Mutating an antibody Fv against a helix-turn-helix protein

The target was a helix-turn-helix DNA binding domain protein. Its site was largely helical and rich in arginine, with an exposed tryptophan and a few acidic side chains.

Target sequence: MNDQDKQILALAGEQFKYSAAREAKARELFGLSGVRFWQEVNRILDTPAAHAHDPHTVTRLKRQRVQRHRPRVTSRML

Starting Fv: VH: EVQLVESGAEVKKPGSSVKVSCKASGDSFSDTVYSWVRQAPGQGLEWMGGIIPVDDDANYAQKFQGRVTITADESTSTAYMELSSLRSEDTAVYYCARPDVGDGDFFYYGHELDVWGQGTTVTVSS VL: QSALTQPASVSGSLGQSVTISCTGSSSFSIEYKPVSWYQQHPGKAPNLMIYDEARLSGVSNRFSGSKSGNTASLTISGLQAEDEADYYCSSYKSTDVMVFGGGTKLTVL

Numbering ran sequentially along each chain, without an antibody scheme. Binder residues are marked heavy or light, and all others belong to the target. Every binding outcome was computed from predicted structures, and nothing was measured.

In the starting model, heavy CDR3 lay across Trp38, Gln39 and Asn42, and heavy CDR2 sat by Ser33, Val35 and Arg36. The light chain reached Asp46, Pro48 and Arg65. Each round began from the incumbent, the best design so far.

1. Heavy E112R reversed the charge of a CDR3 glutamate that had no stable contact with the target. With this mutation made, the binder was predicted to bind about equally well. The arginine only grazed His69, while heavy Phe107 lost its backbone hydrogen bond to Asn42 and heavy Tyr108 left Arg68. The new side chain apparently found no useful partner in this pose, and the starting design remained the incumbent.

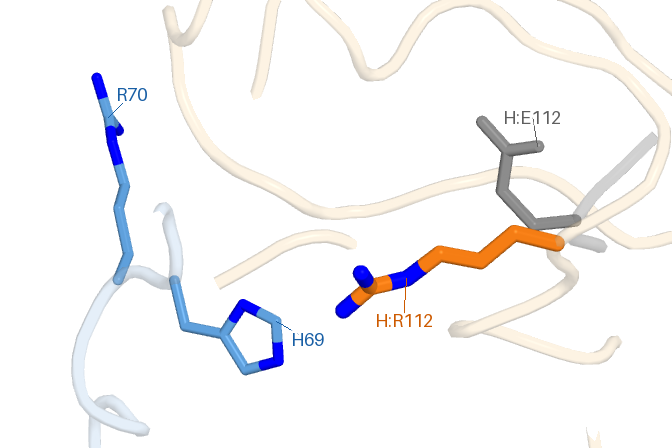
Heavy E112R near His69 and Arg70, with the old side chain gray, the new one orange and target residues blue. Here and below, any dashes link polar atoms that lie close in one sampled model; the discussion ignores those that don't recur across predictions.

2. Heavy G110W put a large indole on a CDR3 glycine that had not engaged the target. The binder was expected to bind about as tightly as before. The tryptophan brushed Gln39 and the pose shifted: heavy Glu112 gained a hydrogen bond to His69, but light Thr95 left Gln39 and heavy Asp105 approached the similarly charged Glu23. Gains and losses may have cancelled, and the mutation was dropped.

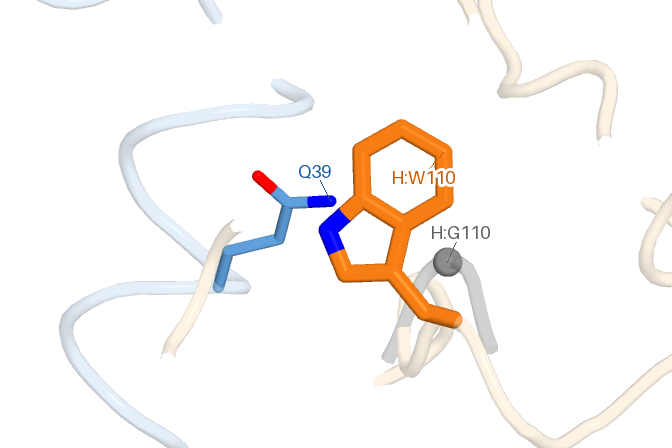
Heavy G110W beside target Gln39.

3. Light G58N added an amide to a CDR2 glycine with no lasting target contact. So edited, the binder was predicted to bind about as strongly, and the incumbent stayed. The asparagine also made no contact, which probably explained the result, although a salt bridge appeared elsewhere between heavy Asp100 and Arg72.

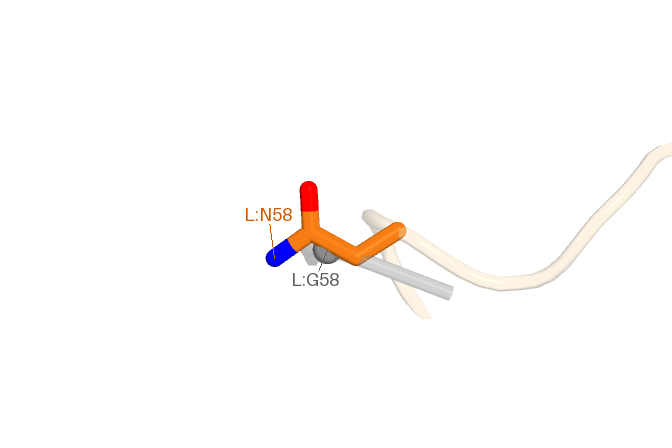
Light G58N, with no target residue close enough to draw.

4. Heavy G110H placed a histidine at the same unengaged CDR3 glycine as in round 2. When it was introduced, the modelled complex was essentially no different in strength. The ring settled against Gln39 and Asn42, but the pose moved and heavy Asp105 came away from Trp38. Like tryptophan, histidine seemed to trade one set of contacts for another, and glycine was retained.

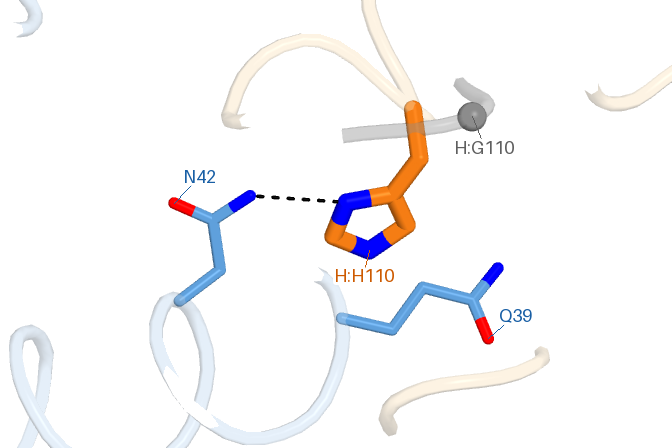
Heavy G110H with target Gln39 and Asn42.

5. Light L56Q, Y92R and T95A were made together. Light Leu56 in CDR2 had no regular contact, while in CDR3 light Tyr92 lay against Asp46 and hydrogen-bonded to it, and light Thr95 rested on Gln39. This variant was predicted to bind better and became the incumbent. Light Gln56 met His69, and light Ala95 fitted against Gln39 and Arg43. Light Arg92 lay along Asn42 and formed a salt bridge with Asp46, despite the nearby positive charge of Arg65. The pose shifted, giving heavy Phe107 a backbone hydrogen bond to Trp38 and bringing heavy Tyr108 onto Trp38 and Gln64. Heavy Asp105 lost Arg22 and Trp38, and heavy Ile52 left Arg36. The new seating plausibly suited the helices better, but this round alone could not credit any single mutation.

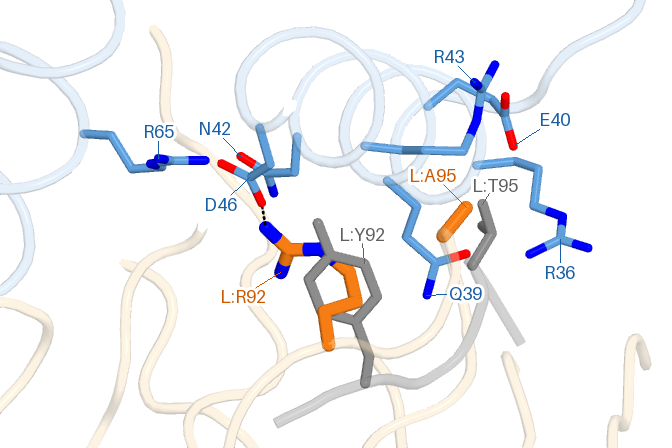
Light Y92R and T95A among target Gln39, Asn42, Arg43, Asp46 and Arg65.

6. Heavy F107E swapped an aromatic ring for an acid at the CDR3 residue with the backbone hydrogen bond to Trp38. The change seemed to do little to predicted binding and was not kept. The glutamate contacted Ser19 and Trp38 and formed salt bridges with Arg22 and Arg68. Heavy Phe106 reached Arg68 and heavy His111 reached Gln39, while heavy Tyr108 left Gln64. The cost of stripping water from the charges may have offset the new pairings.

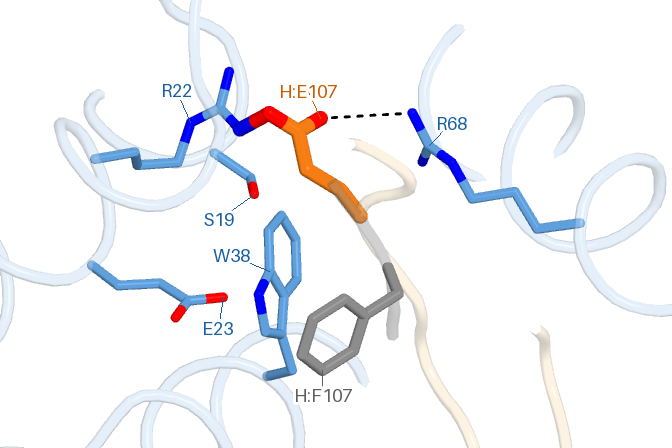
Heavy F107E with target Ser19, Arg22, Glu23, Trp38 and Arg68.

7. Heavy F106G removed a CDR3 ring that had leaned on Trp38 and Gln64. With this mutation made, the binder was predicted to bind better, and it became the incumbent. The glycine only skimmed Trp38, but the pose changed. Heavy Asp105 regained Trp38 and its salt bridge with Arg22, and also met Arg68. Heavy Phe107 lost its backbone bond to Trp38, and heavy Tyr108 left Trp38 and Gln64. Less bulk and a more flexible backbone probably let the loop bring its aspartate to the arginines.

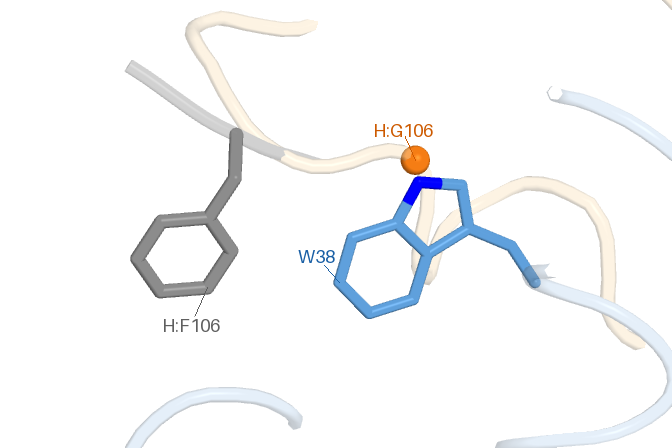
Heavy F106G beside target Trp38, with the old binder laid onto the new pose.

8. Heavy G106F, light Q56L and light A95P combined two reversions with a new proline. Heavy Gly106 had skimmed Trp38, light Gln56 had hydrogen-bonded to the His69 backbone, and light Ala95 had touched Gln39 and Arg43. With these mutations, the binder was expected to bind far less tightly, and none was kept. The phenylalanine hardly reached Trp38, the leucine only grazed His69, and the proline preserved the alanine's contacts. Heavy Asp105 and heavy Tyr109 left Trp38, and light Arg92 lost its salt bridge, though heavy Ile52 regained Arg36. Round 7 made the restored ring a likely contributor, but the effects could not be separated.

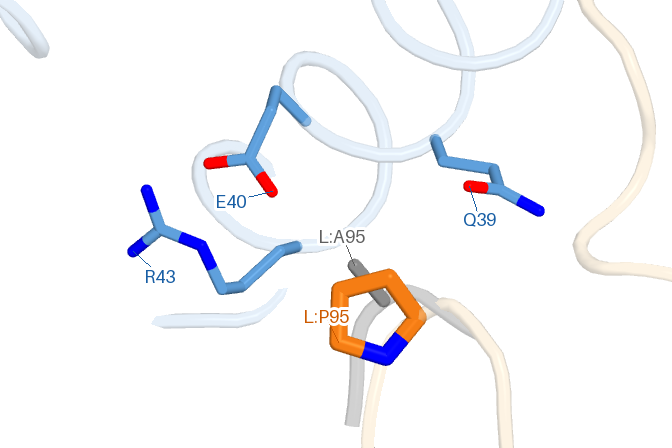
Light A95P with target Gln39, Glu40 and Arg43.

9. Heavy V54T introduced a hydroxyl at a CDR2 valine in faint contact with Ser33. The edited binder was predicted to bind about as strongly. The threonine held no consistent contact, suggesting that this rim position contributed little with either side chain. The incumbent was unchanged.

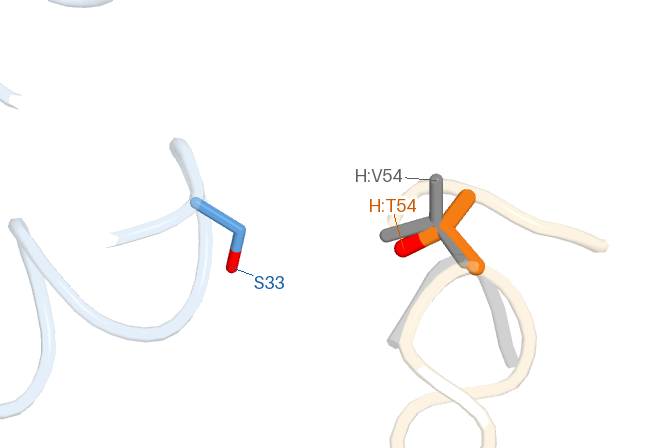
Heavy V54T near target Ser33.

10. Heavy D103H replaced a CDR3 aspartate that had a backbone hydrogen bond to Arg68. When it was introduced, the computed complex was about as tight as the incumbent, which stayed. The histidine only brushed Arg68, so neither that bond nor the negative charge appeared to be essential here.

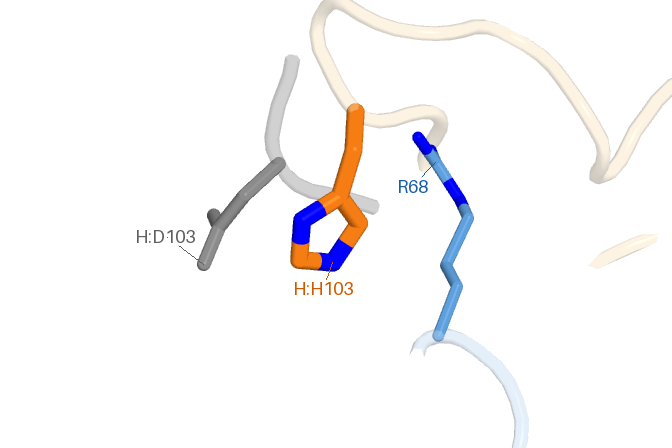
Heavy D103H beside target Arg68.

11. Heavy E112D shortened the CDR3 glutamate, which by then lay against His69 and hydrogen-bonded to it. The variant was predicted to bind about the same and was set aside. Aspartate made the same contacts, so the loop evidently tolerated an acid one methylene shorter.

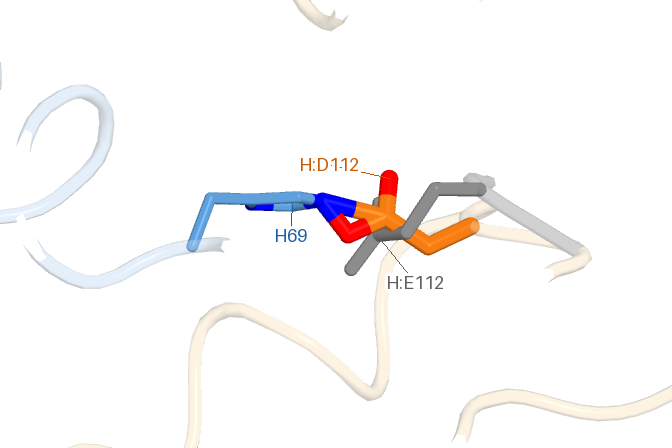
Heavy E112D beside target His69.

12. Light P34Y exchanged a CDR1 proline resting against Arg65 for tyrosine. The change seemed to hurt predicted binding, and proline was retained. The tyrosine still touched Arg65, and light Asp52 gained Val66. However, light Tyr51 lost its hydrogen bond to Arg65, light Gln56 lost its bond to the His69 backbone, and light Arg92 left Asn42. The larger ring, or the loss of proline's rigidity, probably disturbed the surrounding light-chain contacts.

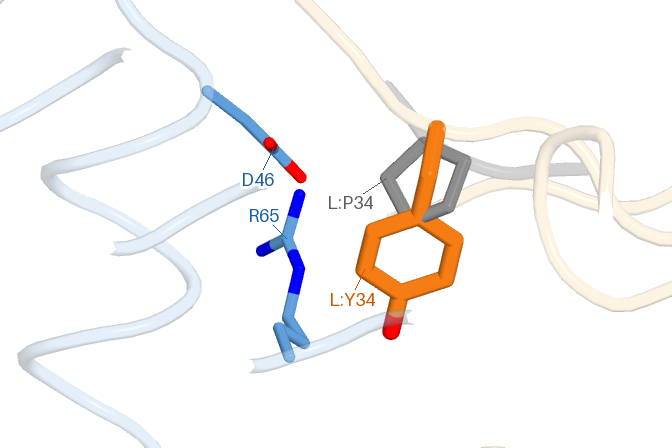
Light P34Y with target Asp46 and Arg65.

13. Light R92Y restored the starting residue where arginine had lain along Asn42, paired with Asp46 and sat close to Arg65. With this mutation alone, the binder was predicted to bind far worse, so arginine stayed. The tyrosine did not recover its original bond to Asp46 or any other stable contact, and heavy Asp105 no longer lay against Arg68. Either the lost salt bridge or a poor fit of tyrosine in the newer pose could have been responsible.

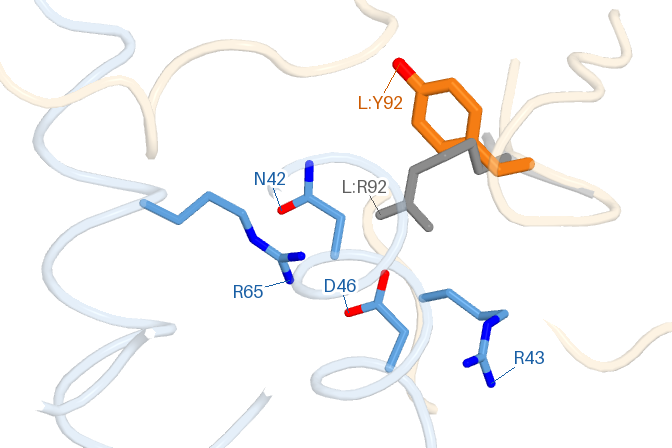
Light R92Y among target Asn42, Arg43, Asp46 and Arg65.

14. Heavy D57W replaced a CDR2 aspartate that had formed a salt bridge with Arg36. The binder was expected to bind about as tightly, and the mutation was not carried forward. The tryptophan and heavy Ile52 both lay against Arg36, while light Asp96 also lost its salt bridge to that arginine. Contact with nonpolar surface apparently made up for the missing charge pairs.

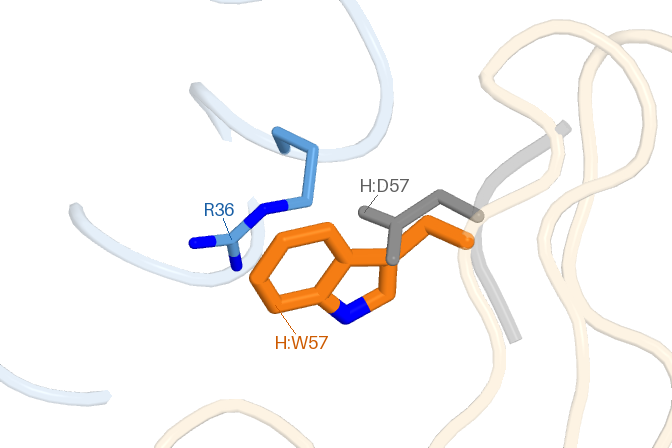
Heavy D57W beside target Arg36.

15. Light R92H put a small ring in place of the arginine that touched Asn42 and paired with Asp46. So edited, the binder was predicted to bind about as strongly, and the incumbent stood. The histidine made no lasting contact, and light Gln56 lost its bond to the His69 backbone. Because the salt bridge could go at little cost, the drop in round 13 more likely came from tyrosine itself, perhaps its size, although the contacts did not show how.

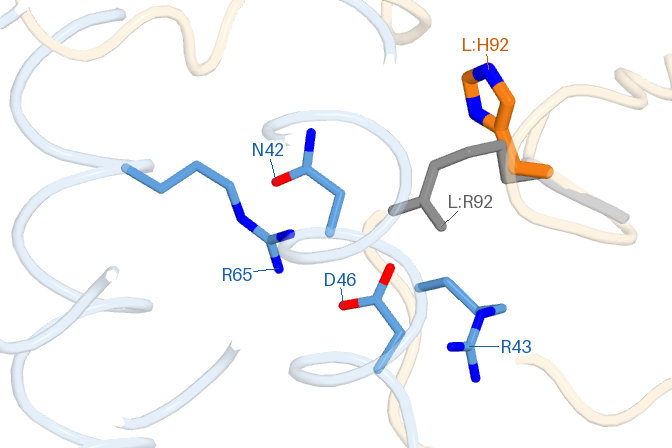
Light R92H among target Asn42, Arg43, Asp46 and Arg65.

16. Light A95S added a hydroxyl to the CDR3 alanine nestled against Gln39 and Arg43. When it was introduced, the modelled complex was much the same in strength, and alanine was kept. Serine preserved those contacts and hydrogen-bonded to Glu40, a bond that may have been worth little more than those the groups could make with water.

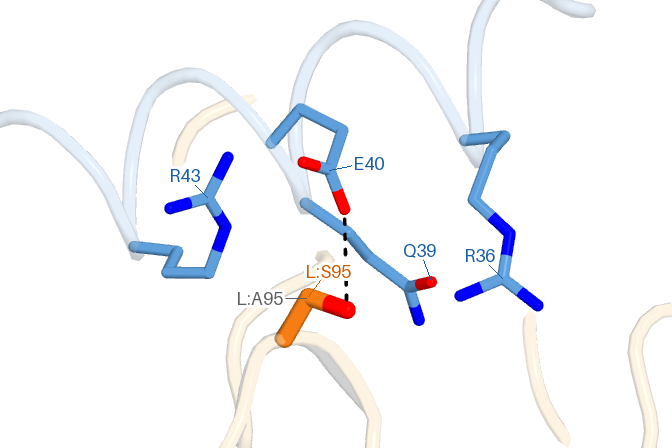
Light A95S with target Arg36, Gln39, Glu40 and Arg43.

17. Heavy E112R repeated the mutation of round 1, this time on a glutamate that touched His69 and hydrogen-bonded to it. The variant was predicted to bind better and became the incumbent. The arginine again only grazed His69. Elsewhere, heavy Tyr109 gained a backbone hydrogen bond to Gln39 and light Ala54 met Val66, while heavy Asp105 lost its contact and salt bridge with Arg68 and light Tyr51 lost its bond to Arg65. The arginine's own contacts did not explain the gain, which may have come from a small resettling of neighbouring loops.

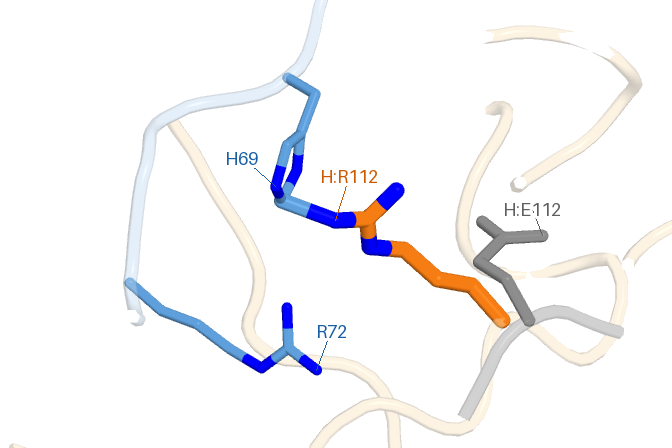
Heavy E112R near target His69 and Arg72.

The best design came from round 17 and carried heavy F106G and E112R with light L56Q, Y92R and T95A. It was predicted to bind far better than the start, and its interface was modelled with confidence.

Final Fv: VH: EVQLVESGAEVKKPGSSVKVSCKASGDSFSDTVYSWVRQAPGQGLEWMGGIIPVDDDANYAQKFQGRVTITADESTSTAYMELSSLRSEDTAVYYCARPDVGDGDGFYYGHRLDVWGQGTTVTVSS VL: QSALTQPASVSGSLGQSVTISCTGSSSFSIEYKPVSWYQQHPGKAPNLMIYDEARQSGVSNRFSGSKSGNTASLTISGLQAEDEADYYCSSRKSADVMVFGGGTKLTVL

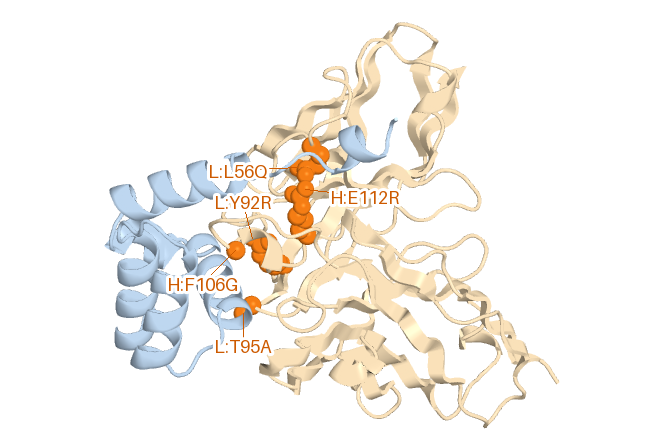
The whole final complex, with the target pale blue, the binder pale orange and side chains that differ from the start as orange spheres.

The predictions favored a heavy CDR3 that covered Trp38 with well-placed aromatics. Heavy Phe107 lay among Trp38, Leu61, Gln64 and Arg65, and heavy Tyr109 covered Val35 and Trp38, with backbone hydrogen bonds to Asn42 and Gln39 respectively. Glutamate was also tolerated at heavy 107, in an earlier pose. Glycine was preferred to phenylalanine at heavy 106, beside the acidic heavy Asp105 that paired with Arg22. Arginine was favored at heavy 112, but only after the other mutations were in place.

On the light chain, the favored design set acids against target arginines, with light Asp52 at Arg65 and light Asp96 at Arg36. It had a compact proline at light 34, a polar glutamine at light 56 beside His69, and a small residue at light 95, where alanine and serine served equally. Light 92, facing Asp46, accepted arginine or histidine.

The models argued against tyrosine at light 92 or light 34, and against restoring the ring at heavy 106. Extra hydrogen bonds, salt bridges or bulk did not reliably raise predicted affinity. Each predicted gain came with rearranged contacts beyond the mutated residues, so a side chain was best judged by how the whole interface settled around it.